Client: The target is a thioesterase domain-containing protein from Pseudomonadota, possibly just one domain of it: MDIPAGFEPATFTPGFLDHGGPYYLGAALDGVRVVGLAVCPHHINYQDAAHGGVISTFADVALSHAVYDAERPRLTPSTVTLTVNYLSAARLDDWLEARARIDRLGGRTAYCSGGIWRGEEQVATMSGVFAFKR

My starting design is an 82-residue minibinder: GRFEELADAFFAMYDEAVARKGGALTLDEARDVVRAFAKEVEEENSTPAVNRLFDILSLVLLRAKGPLSSEEFRRQFRELAQ

The two are predicted to dock like this:
């Protein structure tokens, strides 16, 4: 699998995300690191497309990571809402980039949005609300 | 490299804070030092070295169960930086 230059393997908390990945972290876009996903055989559902849950998990990771990145020391977000619109299928060997932004960072709540991209094609929209502690 | 330079600079600041207090910093005090260092290097924001540094510093703070001496902070930092 060819990973684009500038992305490094992400080491997130062991557990559930070990099954959703492999995830990667790239350079920041407007202060938020881009999260990458290489679509592998274990992501593929019955119809040769990535399961919608894979895309949802990827969106949740990327949006929550945007909150994590917002401050130094890092914030610790928990998901309150997640909305994903699945615009086109992701397929085996696709390289996906989740590009998130913070729409509003309050005292204890963050509102985030973004998209998931394969090259120049947007495969999903994403938005969410996160609670966090400092 | 740059990561090591940043780490050395952070720990110089942390050592000063520990010396000024006369002992290990509480977690809140340690967070304040991290925040102060973030301000010192804000012009270099979002480089790989800066991101790696703050990811590790933040993880040490998240895992810590009590006050952090310079020695203990360095020990945990080195473990995570491997």
């Amino acid at each position: 699998m060819d990973i684009p230059a500038g992305f490094e393997p992400a080491t997130f908390t062991p557990g559930f995300l070990d099954h959703g990945g492999p995830y990667y972290l790239g350079a920041a876009l407007d202060g938020v690191r881009v999260v990458g996903l290489a679509v592998c055989p274990h992501h593929i559902n019955y119809q040769d497309a990535a399961h919608g849950g894979v895309i949802s998990t990827f969106a949740d990771v990327a949006l929550s990571h945007a909150v994590y990145d917002a401050e130094r020391p890092r914030l610790t977000p928990s998901t309150v809402t997640l909305t994903v619109n699945y615009l086109s299928a992701a397929r085996l060997d696709d390289w996906l980039e989740a590009r998130a932004r913070i729409d509003r960072l309050g005292g204890r709540t963050a509102y985030c949005s973004g998209g998931i991209w394969r090259g120049e094609e947007q495969v999903a929209t994403m938005s969410g609300v996160f609670a966090f502690k400092r | 490299g740059r990561f090591e330079e940043l780490a050395d600079a952070f720990f110089a600041m942390y050592d000063e804070a520990v010396a000024r207090k006369g002992g290990a910093l509480t977690l809140d005090e340690a967070r304040d030092v991290v925040r102060a260092f973030a301000k010192e290097v804000e012009e270099e924001n979002s480089t790989p070295a800066v991101n790696r540094l703050f990811d590790i510093l933040s993880l040490v703070l998240l895992r810590a169960k009590g006050p952090l001496s310079s020695e203990e902070f360095r020990r945990q930092f080195r473990e995570l930086a491997q």

How does it sit?

Consultant: All structures and outcomes here are computed rather than measured, so real binding may differ. The binder's second and third helices meet a target loop containing Arg72, Pro73 and Arg74. From helix 2, Arg31 and Val34 rest against target Pro73, while Ala38 touches target Arg72 and Asn45 hydrogen-bonds to it.

From helix 3, Phe54 lies against target Arg72 and Leu61 against Pro73. Binder Asn51 touches target Arg33 and hydrogen-bonds to Arg74. Binder Asp55 forms salt bridges with both and hydrogen-bonds to target Tyr68, while binder Ser58 hydrogen-bonds to the backbone of target Arg74. This design is our first running best.

Client: How should Arg35Gly + Asp55Gln + Ser58Asn rank against it?

Consultant: Far below, with no reliable binding position predicted. Binder Arg35 only grazed the target, but glycine can weaken its helix. Gln55 lacks the charge that paired with the target arginines, and Asn58 may not reproduce serine's backbone bond.

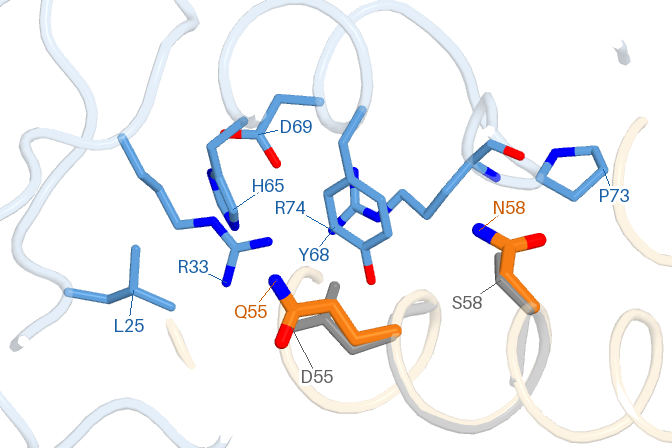
Asp55Gln + Ser58Asn overlaid on the earlier pose near target Arg33, Tyr68 and Arg74, with old side chains gray, new ones orange and target residues blue. Dashes in these pictures mark polar contacts in a single prediction; the description keeps to bonds found in a majority of the models.

Client: Should Ala38Met + Leu62Lys be considered a gain-of-binding variant?

Consultant: No, it is predicted to lose much of its binding, and its placement is uncertain. Methionine may crowd target Arg72 where alanine fitted, while lysine adds positive charge where leucine brushed target Thr76.

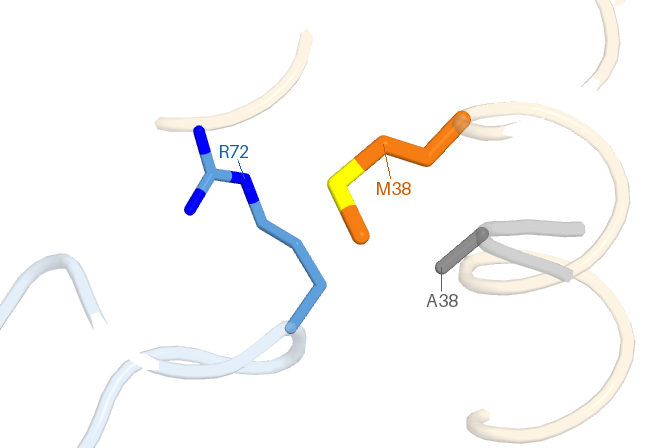
Ala38Met beside target Arg72.

Client: What is the impact of Val50Asp + Ser58Ile on binding strength?

Consultant: Predicted strength falls sharply, leaving no dependable pose. Binder Val50 hardly reached target Arg72. Isoleucine at 58 removes the hydroxyl suited to the target's Arg74 backbone, a plausible cost, though either edit could be responsible.

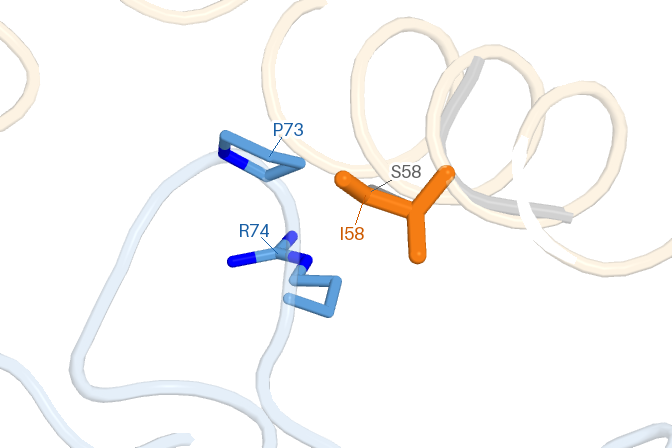
Ser58Ile overlaid on the earlier pose by target Pro73 and Arg74.

Client: Would you expect Arg35Ala + Asn45His to destabilise the complex?

Consultant: Yes, it is likely destabilised, and its arrangement becomes unclear. Alanine trims a marginal contact with the target loop, and histidine's ring may not match asparagine's hydrogen bond to target Arg72.

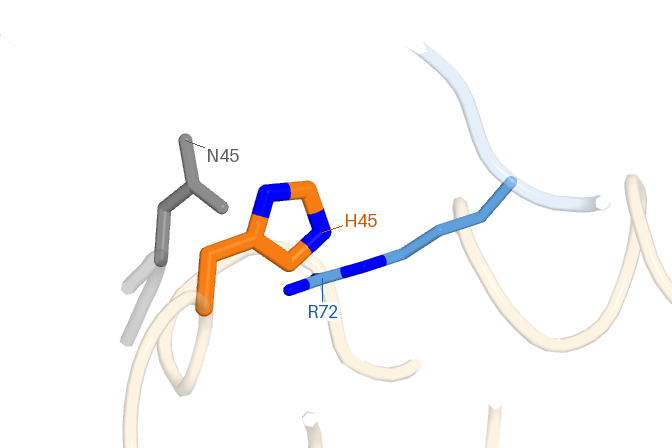
Asn45His beside target Arg72.

Client: Where does Asn51Val + Ser58Asp rank against the running best?

Consultant: Far below in predicted binding, without a convincing fit. Both original residues hydrogen-bonded to target Arg74. Valine's side chain cannot, and charged aspartate cannot donate a hydrogen bond as serine can.

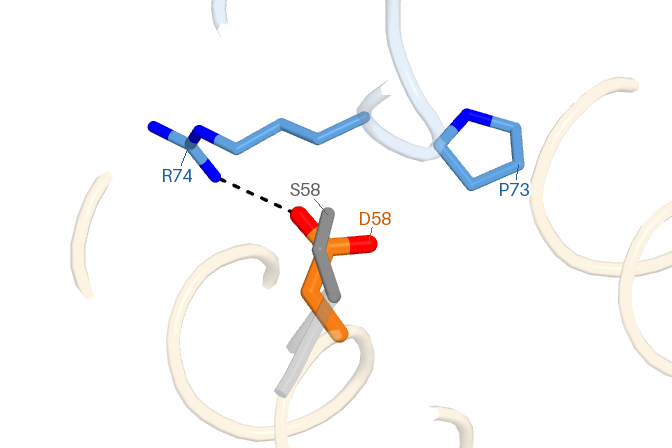
Ser58Asp beside target Pro73 and Arg74.

Client: Does Asn45Ala + Ser46Arg + Asn51Gln gain binding?

Consultant: No, a large loss is predicted, with no trustworthy new contacts. Alanine gives up the amide that bonded to target Arg72, and glutamine lengthens the side chain meeting target Arg74. Arginine in the binder's loop may also be repelled by this positive surface.

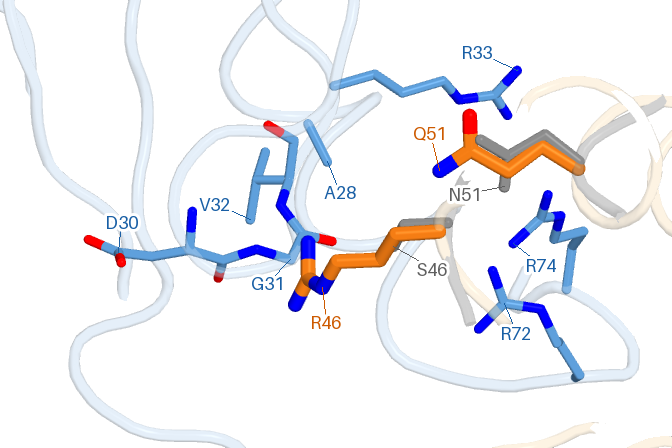
Asn51Gln + Ser46Arg overlaid on the earlier pose near target Arg33, Arg72 and Arg74.

Client: How does Arg31Tyr + Asp55Phe affect binding strength?

Consultant: Expected strength drops steeply, and the binder cannot be placed reliably. Tyrosine changes the side chain resting on target Pro73. Probably more costly, phenylalanine offers neither aspartate's salt bridges nor its hydrogen bond to target Tyr68.

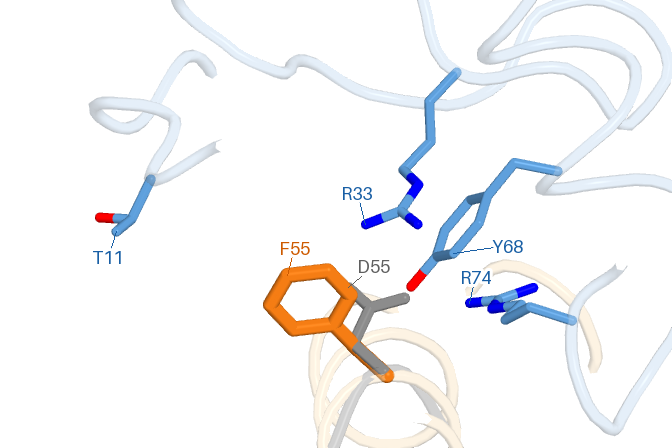
Asp55Phe overlaid on the earlier pose near target Arg33, Tyr68 and Arg74.

Client: Would Ser46Asp + Asn51Ala destabilise the complex?

Consultant: Yes, severe destabilisation is expected, with the geometry in doubt. Binder Ser46 only skimmed the target, whereas Asn51 touched target Arg33 and bonded to Arg74. Losing that polar side chain may be the larger problem.

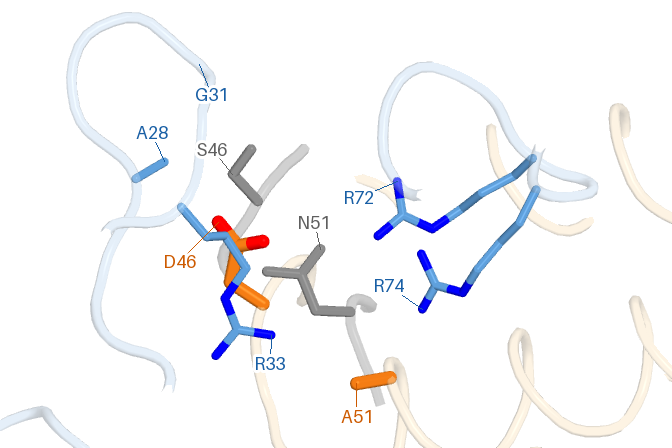
Ser46Asp + Asn51Ala near target Arg33, Arg72 and Arg74.

Client: How does Ala38Val + Ser58Asp rank?

Consultant: Far below the running best, with no clear docking predicted. Branched valine suits helices less than alanine and may crowd target Arg72. Aspartate again displaces the serine that held the target backbone.

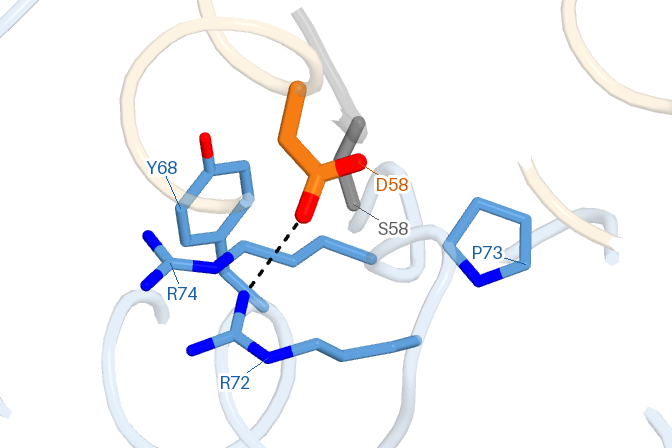
Ser58Asp near target Tyr68, Pro73 and Arg74.

Client: Is Val50Leu + Phe54Trp + Asp55Glu a gain-of-binding variant?

Consultant: No, predicted binding is much weaker and the pose unresolved. Leucine and tryptophan add bulk near target Arg72. Glutamate keeps the negative charge but extends it, possibly misaligning it with target Arg33, Tyr68 and Arg74.

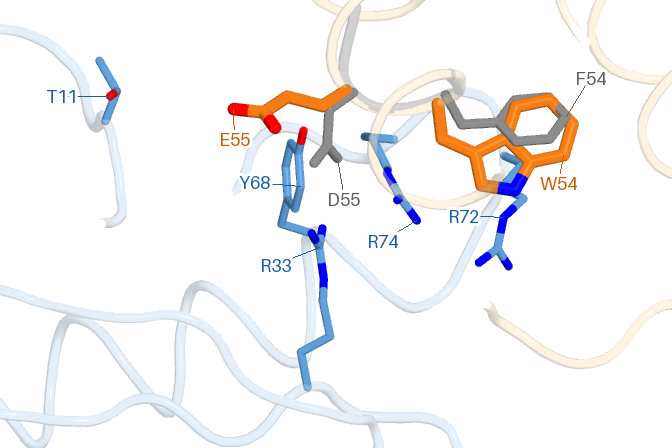
Phe54Trp + Asp55Glu overlaid on the earlier pose near target Arg33, Tyr68, Arg72 and Arg74.

Client: What does Asn51Gln + Asp55Glu do to binding strength?

Consultant: Computed strength decreases greatly, and no credible interface emerges. Each edit keeps its functional group and adds just one methylene, suggesting that reach matters around target Arg33 and Arg74 at one or both positions.

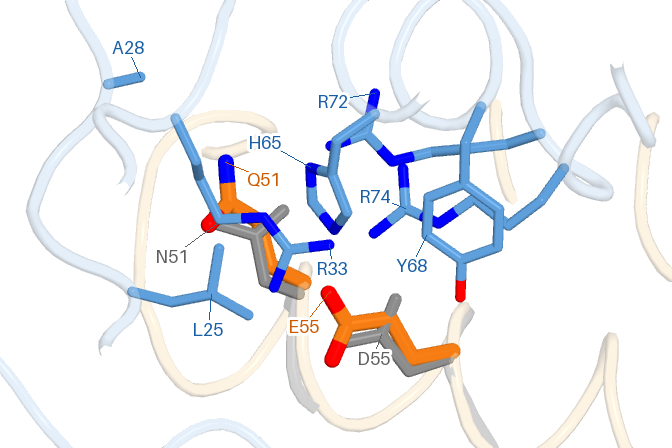
Asn51Gln + Asp55Glu overlaid on the earlier pose near target Arg33, Tyr68 and Arg74.

Client: Would you expect Val34Ile + Ala38Trp + Asp55Val to destabilise the complex?

Consultant: Yes, it is predicted to be far less stable, with no assured orientation. Isoleucine and tryptophan enlarge residues already against target Pro73 and Arg72, and valine cannot form aspartate's salt bridges. The starting design remains the running best.

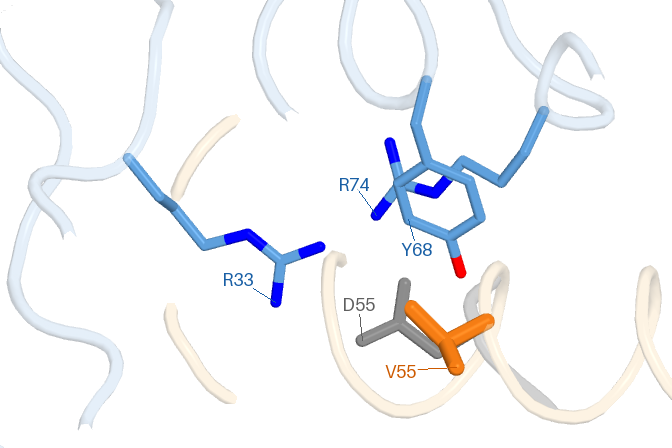
Asp55Val overlaid on the earlier pose near target Arg33, Tyr68 and Arg74.

Client: How should Asn51Asp + Phe54Tyr be ranked?

Consultant: Above the running best in predicted binding, so both edits carry forward. Binder Asp51 keeps asparagine's size but forms salt bridges with target Arg33 and Arg74. That plausibly outweighs its closeness to negative target Asp69 and a lost hydrogen bond from binder Asn45 to target Arg72. Binder Tyr54 lies against Arg72 as phenylalanine did, and its share cannot be separated.

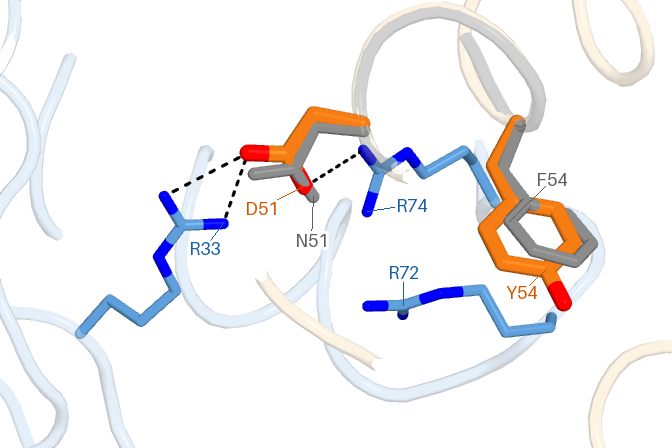
Asn51Asp + Phe54Tyr near target Arg33, Arg72 and Arg74, with the old binder overlaid on the new pose.

Client: Should Arg31Lys + Asn45Lys count as a gain-of-binding variant?

Consultant: Yes, it gains predicted binding and becomes the running best. Binder Arg31 had come to touch target Arg134 as well as Pro73. Lys31 keeps the Pro73 contact and a hydrogen bond to the Arg134 backbone. Binder Lys45 makes no consistent contact, where asparagine had a backbone hydrogen bond with target Arg72. These contacts don't explain the gain.

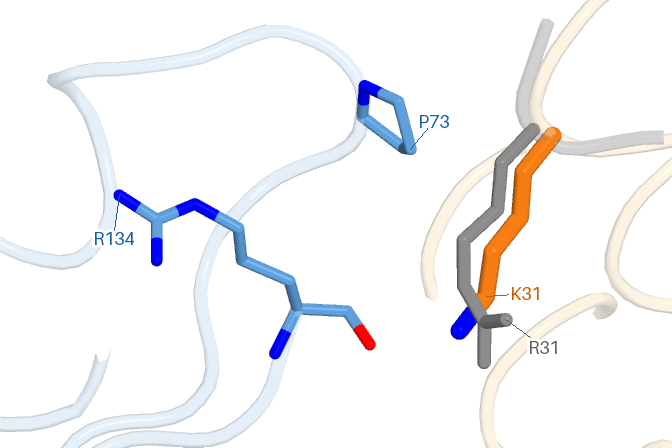
Arg31Lys beside target Pro73 and Arg134.

Client: What is the impact of Ala38Lys + Ser58Thr?

Consultant: Modelled binding weakens greatly, and the placement is unreliable. Lysine brings length and positive charge beside target Arg72. Threonine keeps a hydroxyl, but its extra methyl may hinder the approach to the target's Arg74 backbone.

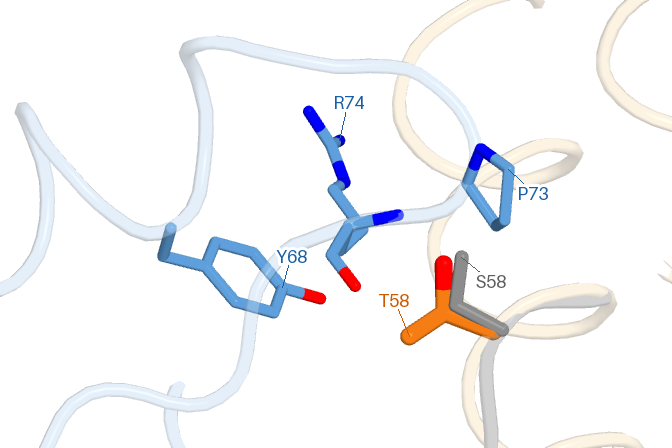
Ser58Thr overlaid on the earlier pose near target Tyr68, Pro73 and Arg74.

Client: Would Ser46Asp + Asp51Asn destabilise the complex?

Consultant: Yes, the predicted complex is much less stable. Binder Asn51 hydrogen-bonds to target Arg74 but loses the salt bridge to Arg33. Binder position 46, which only brushed Arg33, now puts negative charge near target Asp69. Both changes may hurt.

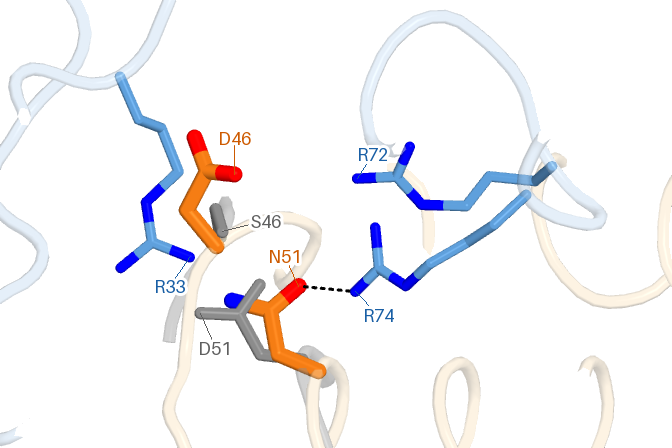
Ser46Asp + Asp51Asn near target Arg33, Arg72 and Arg74.

Client: Where does Tyr54Phe + Leu62Ser rank?

Consultant: Far below the running best in predicted binding, despite a new salt bridge from binder Asp51 to target Arg72. Either ring at 54 rests on Arg72, but serine loses the contact binder Leu62 now makes with target Thr76. That packing may matter, though so may tyrosine's hydroxyl.

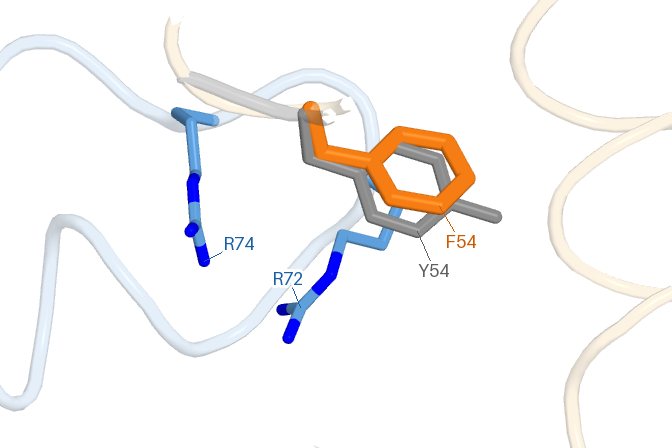
Tyr54Phe beside target Arg72 and Arg74.

Client: Does Ser46Asp + Asp51Ala gain binding?

Consultant: No, a heavy loss is expected, with no well-defined complex. Alanine removes the charge paired with target Arg33, and an acid at binder position 46 apparently cannot stand in for it.

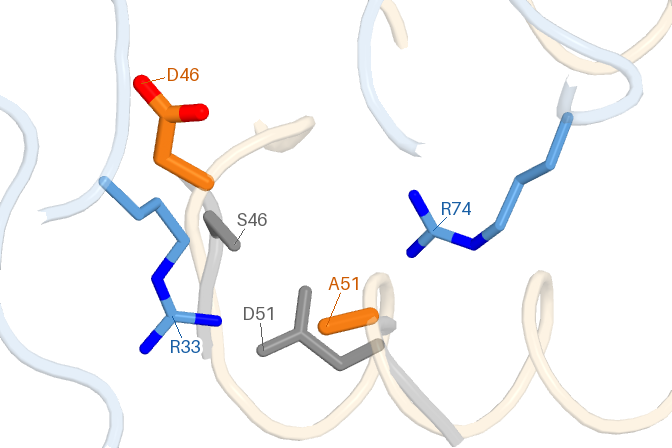
Ser46Asp + Asp51Ala near target Arg33 and Arg74.

Client: How does Ser46Asp + Val50Ala + Leu80Arg affect binding strength?

Consultant: Predicted strength increases, and all three edits are kept. Where serine grazed target Arg33, binder Asp46 settles against it with a backbone hydrogen bond and forms salt bridges to target Arg33 and Arg72, despite nearby Asp69. Binder positions 50 and 80 make no lasting target contact before or after, though they could contribute indirectly. Unlike the earlier Ser46Asp variants, this one has Asp51, suggesting that the new acid helps when Asp51 is present.

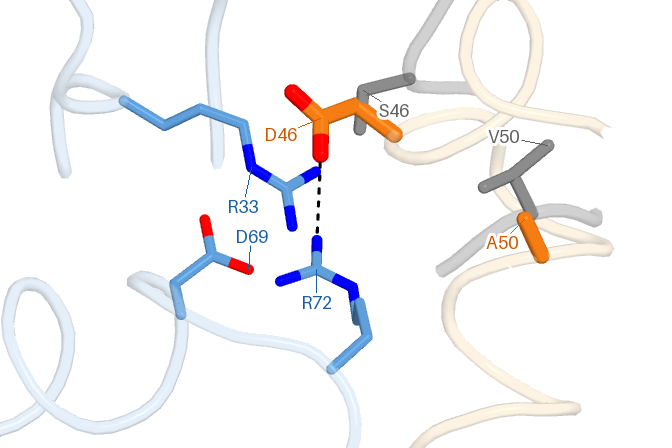
Ser46Asp + Val50Ala near target Arg33, Asp69 and Arg72.

Client: Which design is best overall?

Consultant: That variant, carrying Arg31Lys + Asn45Lys + Ser46Asp + Val50Ala + Asn51Asp + Phe54Tyr + Leu80Arg. It ranks far above the start, with a confidently predicted interface: GRFEELADAFFAMYDEAVARKGGALTLDEAKDVVRAFAKEVEEEKDTPAADRLYDILSLVLLRAKGPLSSEEFRRQFRERAQ

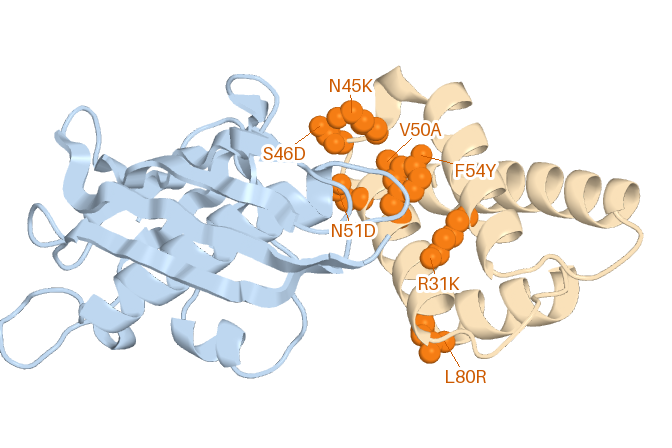
The final complex, with the target pale blue, the binder pale orange and side chains that differ from the start as orange spheres.

Client: What does this target want from a binder?

Consultant: The predictions favor short acidic side chains facing its arginines. Binder Asp46, Asp51 and Asp55 together engage target Arg33, Arg72 and Arg74, with Asp55 also bonding to target Tyr68. They also favor serine at binder position 58, whose small hydroxyl side chain reaches the target's Arg74 backbone.

Close packing surrounds these polar contacts. Small Ala38 and aromatic Tyr54 on the binder meet target Arg72. Binder Lys31 and hydrophobic Val34 and Leu61 cover target Pro73, with Lys31 also bonding to the target's Arg134 backbone, and binder Leu62 rests on target Thr76.

In the binder, the predictions argue against enlarging position 38, replacing Ser58, neutralising or lengthening the side chains at 51 and 55, and making 62 polar. Every variant combines edits, so these preferences are inferred from patterns, and no single edit's effect is isolated.